Target, a bacterial acetyltransferase of the GNAT family: MDENPIMVRNADTEDLDVLVGLLKQLFLIEKDFNFDGEKNRRGMALMLDGCGKHRAVKVAVHNTEIVGMCTAQTRISTATGRITAVLEDLVVDADHRGRAIGKSLLHAIEQWAQQRGITHLQLLADKNNGPAMTFYKHLKWQQTDLVCLTREI

Starting design, a minibinder of 70 residues: REYVSDELFQEAKKLFKKYAKKSYSDEEIDEALDEMFEGLEDMSEEDLREVLEDPNLAQVFFDSVLKMLQ

Predicted structure:
Amino acid sequence: MDENPIMVRNADTEDLDVLVGLLKQLFLIEKDFNFDGEKNRRGMALMLDGCGKHRAVKVAVHNTEIVGMCTAQTRISTATGRITAVLEDLVVDADHRGRAIGKSLLHAIEQWAQQRGITHLQLLADKNNGPAMTFYKHLKWQQTDLVCLTREI
Amino acid sequence: REYVSDELFQEAKKLFKKYAKKSYSDEEIDEALDEMFEGLEDMSEEDLREVLEDPNLAQVFFDSVLKMLQ
Repeated sequence: MDENPIMVRNADTEDLDVLVGLLKQLFLIEKDFNFDGEKNRRGMALMLDGCGKHRAVKVAVHNTEIVGMCTAQTRISTATGRITAVLEDLVVDADHRGRAIGKSLLHAIEQWAQQRGITHLQLLADKNNGPAMTFYKHLKWQQTDLVCLTREI
Repeated sequence: REYVSDELFQEAKKLFKKYAKKSYSDEEIDEALDEMFEGLEDMSEEDLREVLEDPNLAQVFFDSVLKMLQ
């Protein structure tokens, strides 16, 4: 029974508290990040404080409630001479899974990118997370040989 | 089954037994498949059938199930 469809829209500043709540769910399961409400709120506010040209914050809505999110930022690629998009913060509320919301959010980011002439998208995923890797491969994402290295200075 | 129909679950189990080079108990396979489908609970059953039917996607799926069994 699917009486109300999932709608995806741009987030706005009134959504901030809900977005921070979704980040809390995401960071409880991602080992490389810890939830810190003040830091995460500050970061999300910065993502929302843009023209929408270089940053996207998409929310999925069901029955007037936000049930998922995904973000993207542009990056200049010297290798291709083009603008690329880096996707982050894909999360679906635990109580609303099974509705292909993650797929809908990614589709909305792809449309946002296409409208801006962006043809190359990237994201980071834990290669040991079998479900996530299956999901991304089903959606035609390809793994590269590059790894992400970090250093504190 | 909690995350998928019984029909899809038994199909996945049958396919995994053909994919695996070792024998595993039914309980071991059930636990690994339950964990795998829990992580994919956002996907529709139609999309999950596509995963199991495409050899390249099924390989990623079943390699992940094997990792859970190790």

The site has two neighboring parts. One is a target loop, H96 to A100, leading into a helix that begins with I101, G102 and K103. The other is a helical face formed by G130, P131, T134, F135, K137 and H138. The binder meets them with its second, third and fourth helices and the loop between helices 2 and 3. Below, residues numbered up to 70 are the binder's, and higher numbers are the target's.

Every structure and every effect on binding described here is predicted by computation, not measured. Each step makes two substitutions in the running best, initially the starting design, and they carry forward only if the variant improves on it.

## Step 1: positions 40 and 57

What happens with L40W in helix 2 and L57S in helix 4?

Result: The pair is predicted to destabilize the complex greatly. L40 rests against the target's P131, T134 and F135, and L57 against K137 and H138. Tryptophan may be too bulky for the first spot, and serine offers little surface to the second, but the variant cannot be placed reliably enough to tell.

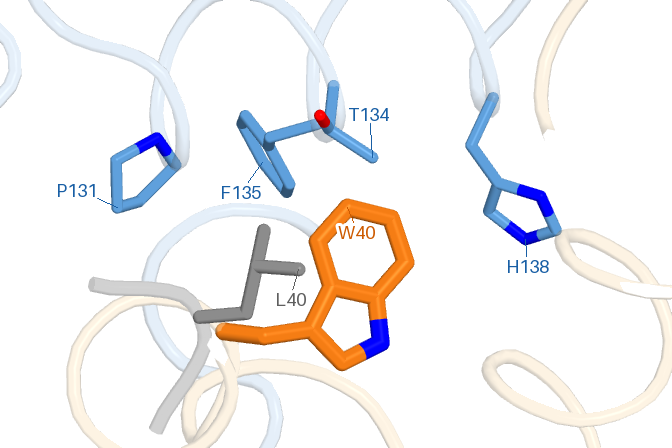
L40W beside P131, T134, F135 and H138, with the old side chain in gray, the new one in orange and target residues in blue. Here and below, any dashes link polar atoms that lie close in one sampled model; the text counts only contacts that most of the models share.

## Step 2: positions 50 and 67

How does the design fare with E50Q in helix 3 and K67Y in helix 4?

Result: Binding is predicted to weaken. E50 hydrogen-bonds to the target's H138, while K67 only grazes K127 and N128. Neutral glutamine may be a poorer partner for the histidine, though the variant's own contacts are uncertain.

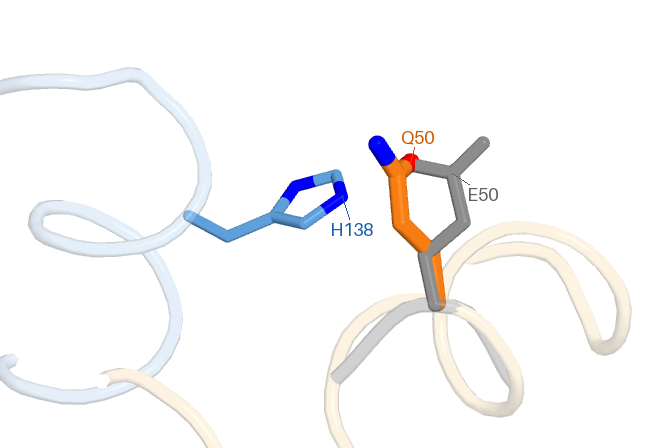
E50Q near the target's H138, with the variant laid onto the earlier design's pose.

## Step 3: positions 47 and 61

What do D47P in helix 3 and F61L in helix 4 do?

Result: They are predicted to weaken binding sharply. D47 forms a salt bridge with the target's K103 and leans on H138, and F61 covers T134. No dependable arrangement emerges for the variant. Proline removes the charge and may distort the helix, while leucine offers less surface than the ring.

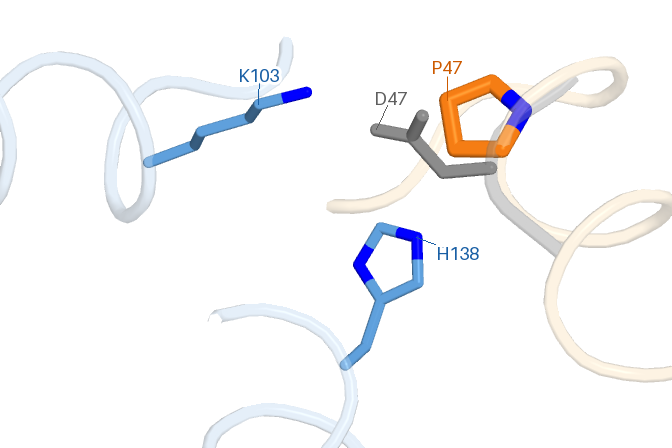
D47P with the target's K103 and H138, superimposed on the earlier design's pose.

## Step 4: positions 36 and 57

What is the effect of M36L in helix 2 together with L57W?

Result: A large destabilization of the complex is predicted. M36 lies over the target's G130 and P131, and L57 alongside K137 and H138. Tryptophan could crowd the latter pair, or leucine could fit less well than flexible methionine. With the binder's placement unresolved, both remain guesses.

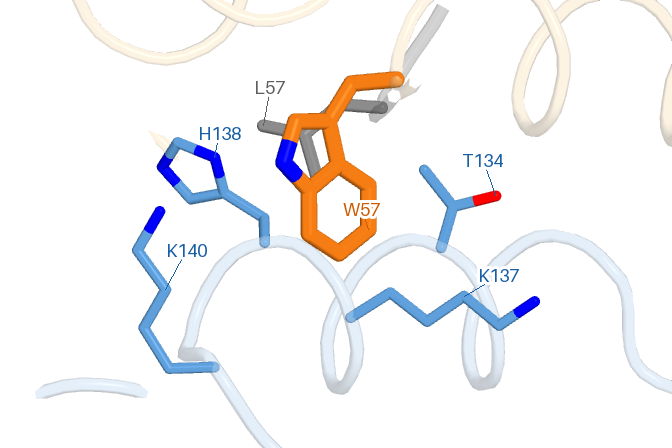
L57W among the target's T134, K137, H138 and K140.

## Step 5: positions 44 and 56

What follows from S44T in the loop and N56E in helix 4?

Result: The substitutions are predicted to strengthen binding, and the variant becomes the running best. Neither original residue touches the target consistently. T44 now brushes G98 and A100, and E56 just reaches K137. A little added surface and an acid near a lysine could each help, although both contacts are light.

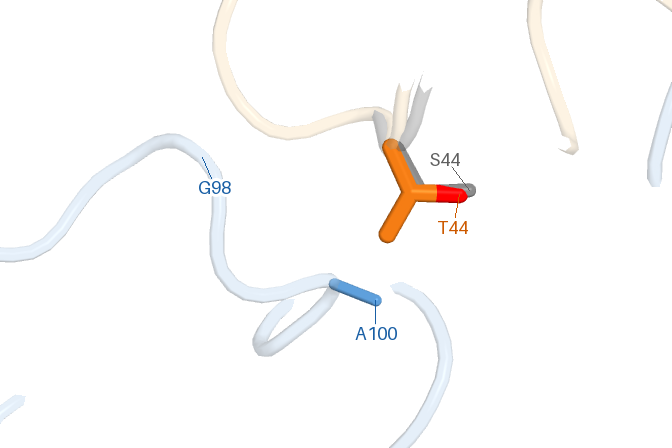
S44T next to the target's G98 and A100.

## Step 6: positions 47 and 61

How do D47L and F61Y affect the complex?

Result: They are predicted to destabilize it severely, leaving no trustworthy binding geometry. Leucine suits a helix but cannot replace D47's salt bridge to the target's K103, so lost charge is a plausible link with step 3. Both steps also alter F61, however, and tyrosine's hydroxyl may fit poorly near T134.

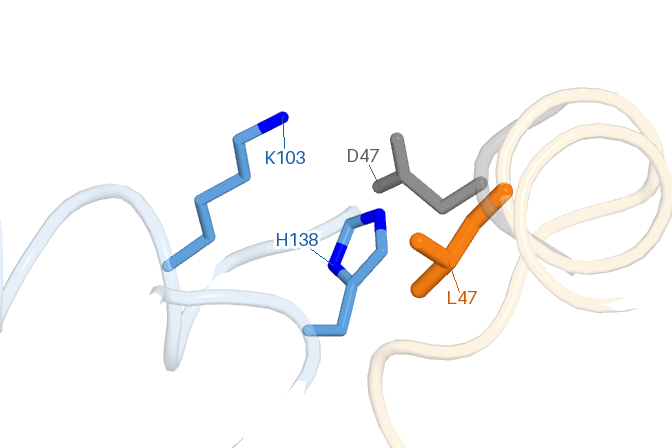
D47L by the target's K103 and H138, overlaid on the earlier design's pose.

## Step 7: positions 41 and 42

What comes of the adjacent loop substitutions E41Q and D42L?

Result: They are predicted to weaken binding, and the new contacts are unclear. As first modelled, E41 pairs with the target's R97 and shares a backbone hydrogen bond with G98. D42 bonds backbone to backbone with A100 and also hydrogen-bonds to the main chain of I101 and G102. Aspartate suits the exposed NH groups at the start of a helix, which a leucine side chain cannot satisfy.

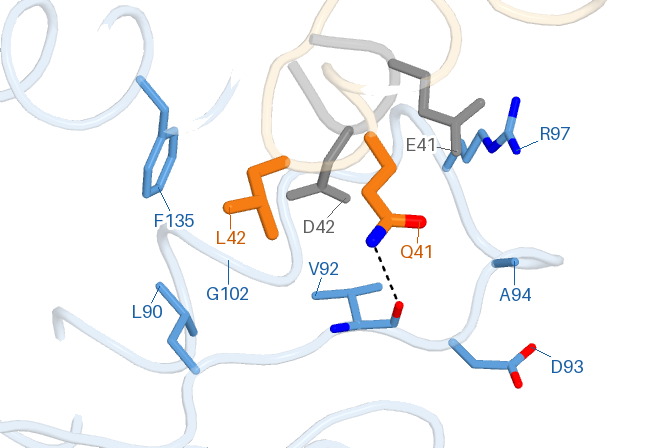
D42L and E41Q amid target residues including V92, R97, G102 and F135.

## Step 8: positions 42 and 57

Where do D42V and L57N leave the design?

Result: The complex is predicted to be less stable, with the binder's position in doubt. Valine has no side-chain oxygen to offer the target's backbone at I101 and G102, a likely cost. Asparagine also replaces the leucine lying against K137 and H138, and its share cannot be separated.

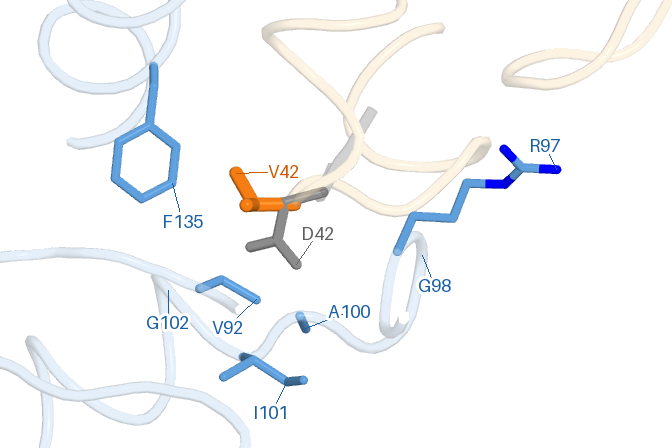
D42V with the target's V92, A100, I101 and G102.

## Step 9: positions 42 and 50

What if D42T is combined with E50Y?

Result: The combination is predicted to weaken binding greatly, and the model settles on no clear fit. Threonine can hydrogen-bond, but it lacks the negative charge that probably suits D42 to the helix start at the target's I101 and G102. Tyrosine meanwhile puts a large ring where E50 bonds to H138.

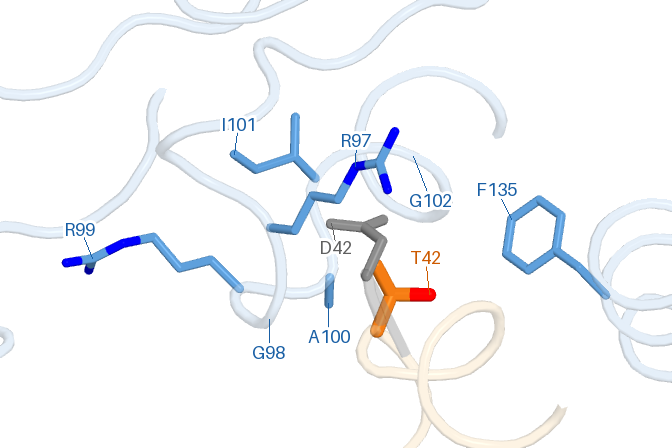
D42T alongside target residues R97 through G102 and F135.

## Step 10: positions 42 and 68

How does binding respond to D42G with M68V in helix 4?

Result: It is predicted to weaken substantially. Glycine removes the side chain facing the target's I101 and G102 and may loosen the binder's loop. Valine is shorter than M68, which reaches P131. These explanations rest on the old contacts, since the new ones cannot be assigned.

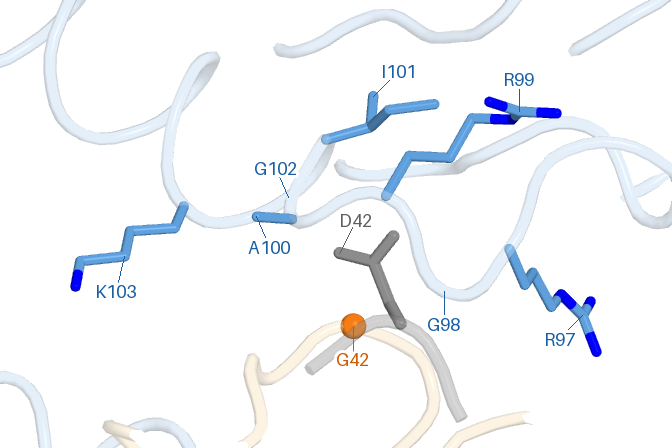
D42G beside the target stretch from R97 to K103.

## Step 11: positions 36 and 43

What do M36S and the loop substitution M43F bring?

Result: They are predicted to destabilize the complex strongly. In the running best, M36 spans the target's G130, P131 and T134, and M43 nestles against F135 and H138. Serine gives up nonpolar surface, and a rigid ring may not fit where methionine bends, though how this variant docks is uncertain.

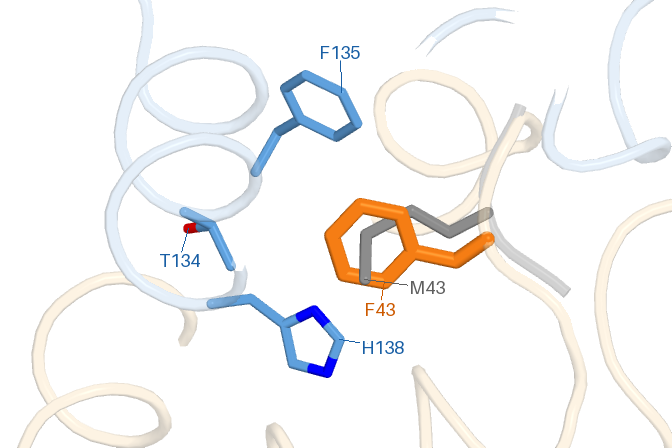
M43F near the target's T134, F135 and H138.

## Step 12: positions 36 and 57

How does a variant with M36V and L57E compare?

Result: Predicted binding is essentially unchanged, so the running best stays. V36 keeps only a glancing contact with the target's P131, and M68 loses its contact there. E57 gives up leucine's packing against K137 but still lies on H138 and now hydrogen-bonds to it, while E50 trades its bond to H138 for simple packing. Gains and losses may cancel, or all may be small.

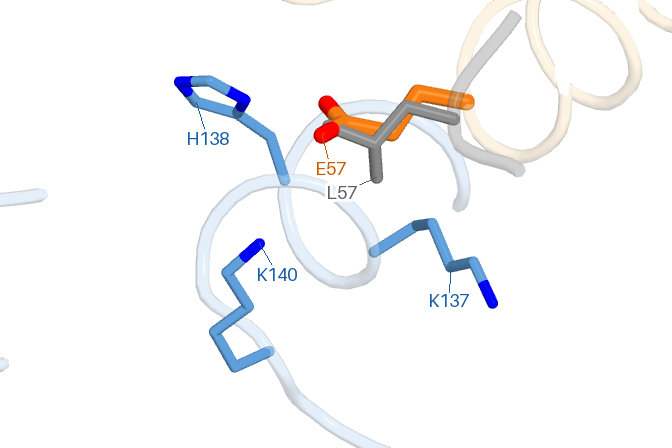
L57E with the target's K137, H138 and K140.

## Step 13: positions 42 and 67

What happens when D42V is paired with K67Q?

Result: Binding is predicted to be far weaker, and no reliable model of the complex results. K67 only skims the target's K127, so the loss of aspartate at I101 and G102 is the natural suspect. The contacts do not explain why the drop exceeds that of step 8, which also includes D42V.

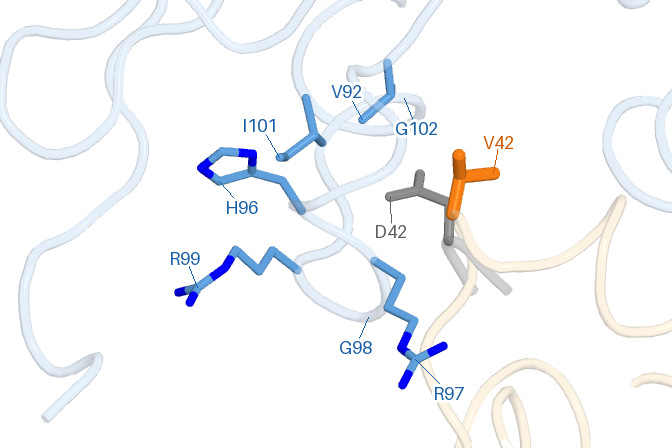
D42V among target residues including V92, H96, R97, I101 and G102.

## Step 14: positions 44 and 57

What is the outcome of T44E and L57I?

Result: The pair is predicted to stabilize the complex greatly, and both substitutions enter the running best. E44 settles against the target's A100, which threonine only brushes, and D42 gains a hydrogen bond to the A100 backbone. I57 keeps leucine's contacts with K137 and H138, while M68 comes away from P131. A better seated loop is a plausible cause, but neither substitution is tested alone.

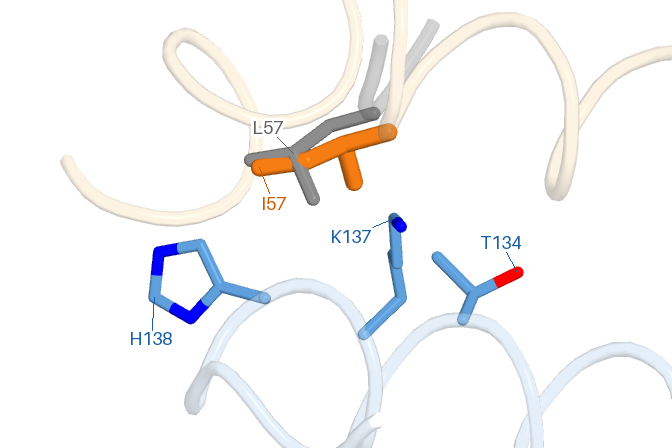
L57I beside the target's T134, K137 and H138.

## Step 15: positions 40 and 64

How does the complex take L40F with S64N in helix 4?

Result: It is predicted to be heavily destabilized. F40 still meets the target's P131 and T134 but loses leucine's contact with F135, whereas N64 sits against G130 as serine does. Together with step 1, this suggests that aromatic rings fit position 40 poorly, though asparagine may contribute.

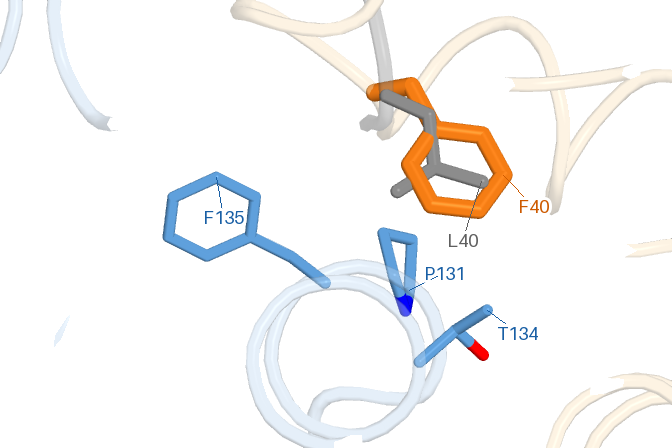
L40F with the target's P131, T134 and F135.

## Step 16: positions 42 and 50

What do the charge reversals D42R and E50K do?

Result: They are predicted to weaken binding drastically. By now D42 is tucked against the target's V92, A100 and I101, with hydrogen bonds along the backbone from R99 to G102, and E50 bonds to H138. The variant finds no convincing position. A long, positive arginine probably suits neither that niche nor the partial positive charge at a helix start, and lysine may disturb the bond to H138.

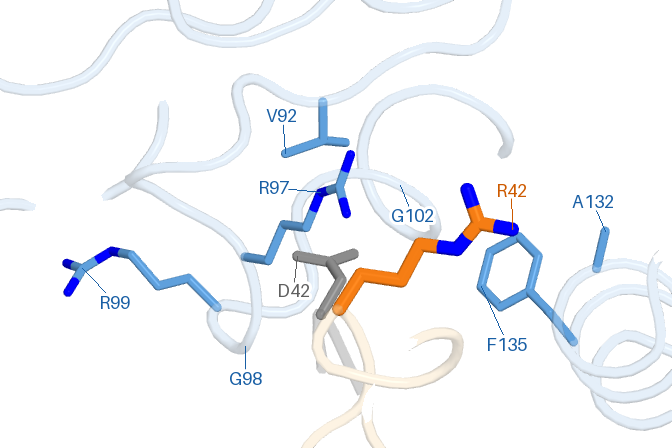
D42R amid target residues including V92, R97, R99, G102 and F135.

## Step 17: positions 42 and 47

What changes with D42Y and D47Q?

Result: A large loss of complex stability is predicted. Y42 lies against the target's G98 and F135 and makes none of aspartate's hydrogen bonds. Q47 stays on H138 but lacks the salt bridge to K103. L40 and M43 also lose F135, and E41 loses its backbone bond to G98, which suggests that the loop is displaced.

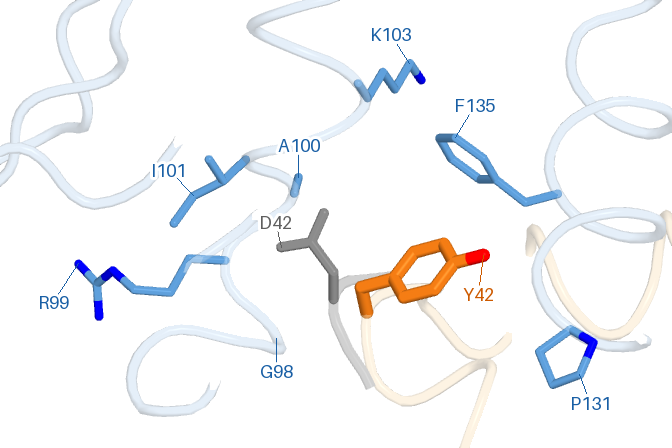
D42Y near target residues G98 through I101, K103, P131 and F135.

## Step 18: positions 42 and 50

How do the shorter side chains of D42A and E50D perform?

Result: They are predicted to weaken binding by a wide margin. A42 merely grazes the target loop from R97 to A100, and aspartate's hydrogen bonds are gone. D50 touches H138 without bonding to it, E44 leaves A100, and V51 leaves H138. Even the backbone-to-backbone bonds at position 42 disappear, so the aspartate side chain may hold the two loops in register.

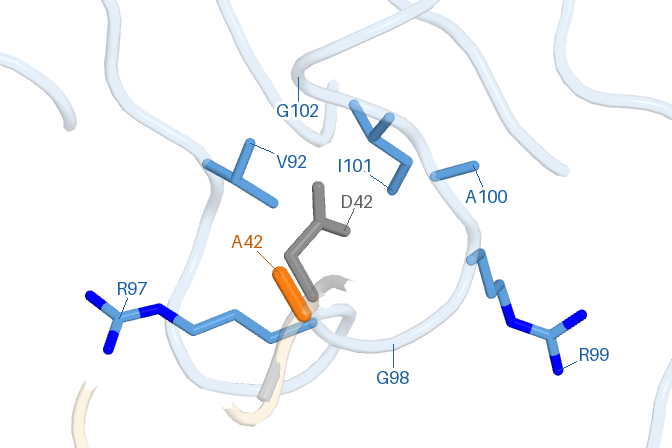
D42A with the target's V92 and R97 through G102.

## Step 19: positions 41 and 57

What effect do E41S and I57E have?

Result: They are predicted to strengthen binding, giving a new running best. At this stage E41 contributes only its backbone hydrogen bond to the target's G98, which serine preserves. E57 drops isoleucine's contact with K137 but stays against H138 and adds a hydrogen bond to it. Elsewhere, the binder's E2 forms a salt bridge with R97, Y3 rests on that arginine, and D42 gains a backbone bond to G98. The smaller serine may make room around R97, but either substitution could account for the gain.

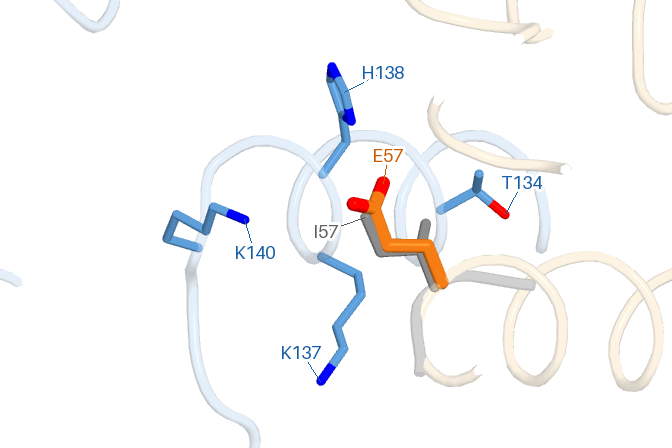
I57E beside the target's T134, K137, H138 and K140.

## The best design

The best design overall comes from step 19: REYVSDELFQEAKKLFKKYAKKSYSDEEIDEALDEMFEGLSDMEEEDLREVLEDPEEAQVFFDSVLKMLQ

It differs from the start by E41S, S44E, N56E and L57E, and is predicted to bind far more strongly. Its interface is modelled with confidence and includes a salt bridge from E56 to the target's K137.

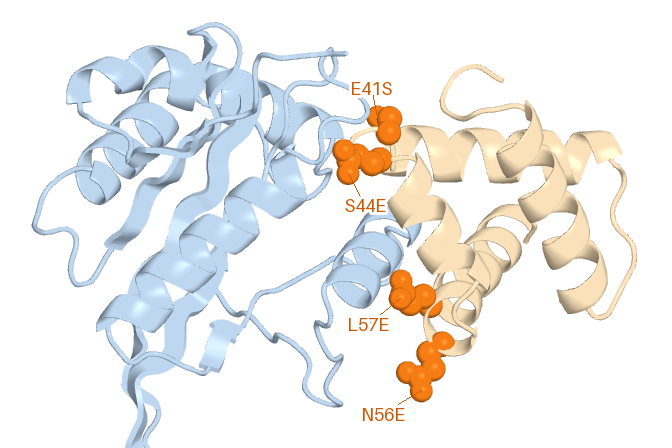
The whole final complex, with the target in pale blue, the binder in pale orange and the side chains that differ from the start as orange spheres.

## What does this target want from a binder?

The predictions most consistently favor aspartate at binder position 42, where a short, negative side chain meets the start of the target helix at I101 and G102. Every variant replacing it fares worse, although each carries a second substitution. Nearby, position 41 bonds through its backbone and can be small, and the best designs have glutamate at 44 against A100.

On the target's helical face, the predictions favor leucine at 40 and methionine at 43 against F135, with V51 and F61 over T134. Acidic side chains surround this nonpolar center: D47 pairs with K103, E56 with K137 and E2 with R97, and a glutamate at 50 or 57 hydrogen-bonds to H138. Position 57 accommodates leucine, isoleucine or glutamate.

With the caution that all substitutions come in pairs, the predictions argue against replacing D42, removing the charge at 47, exchanging the glutamate at 50, or placing aromatic rings at 40, 43 or 57.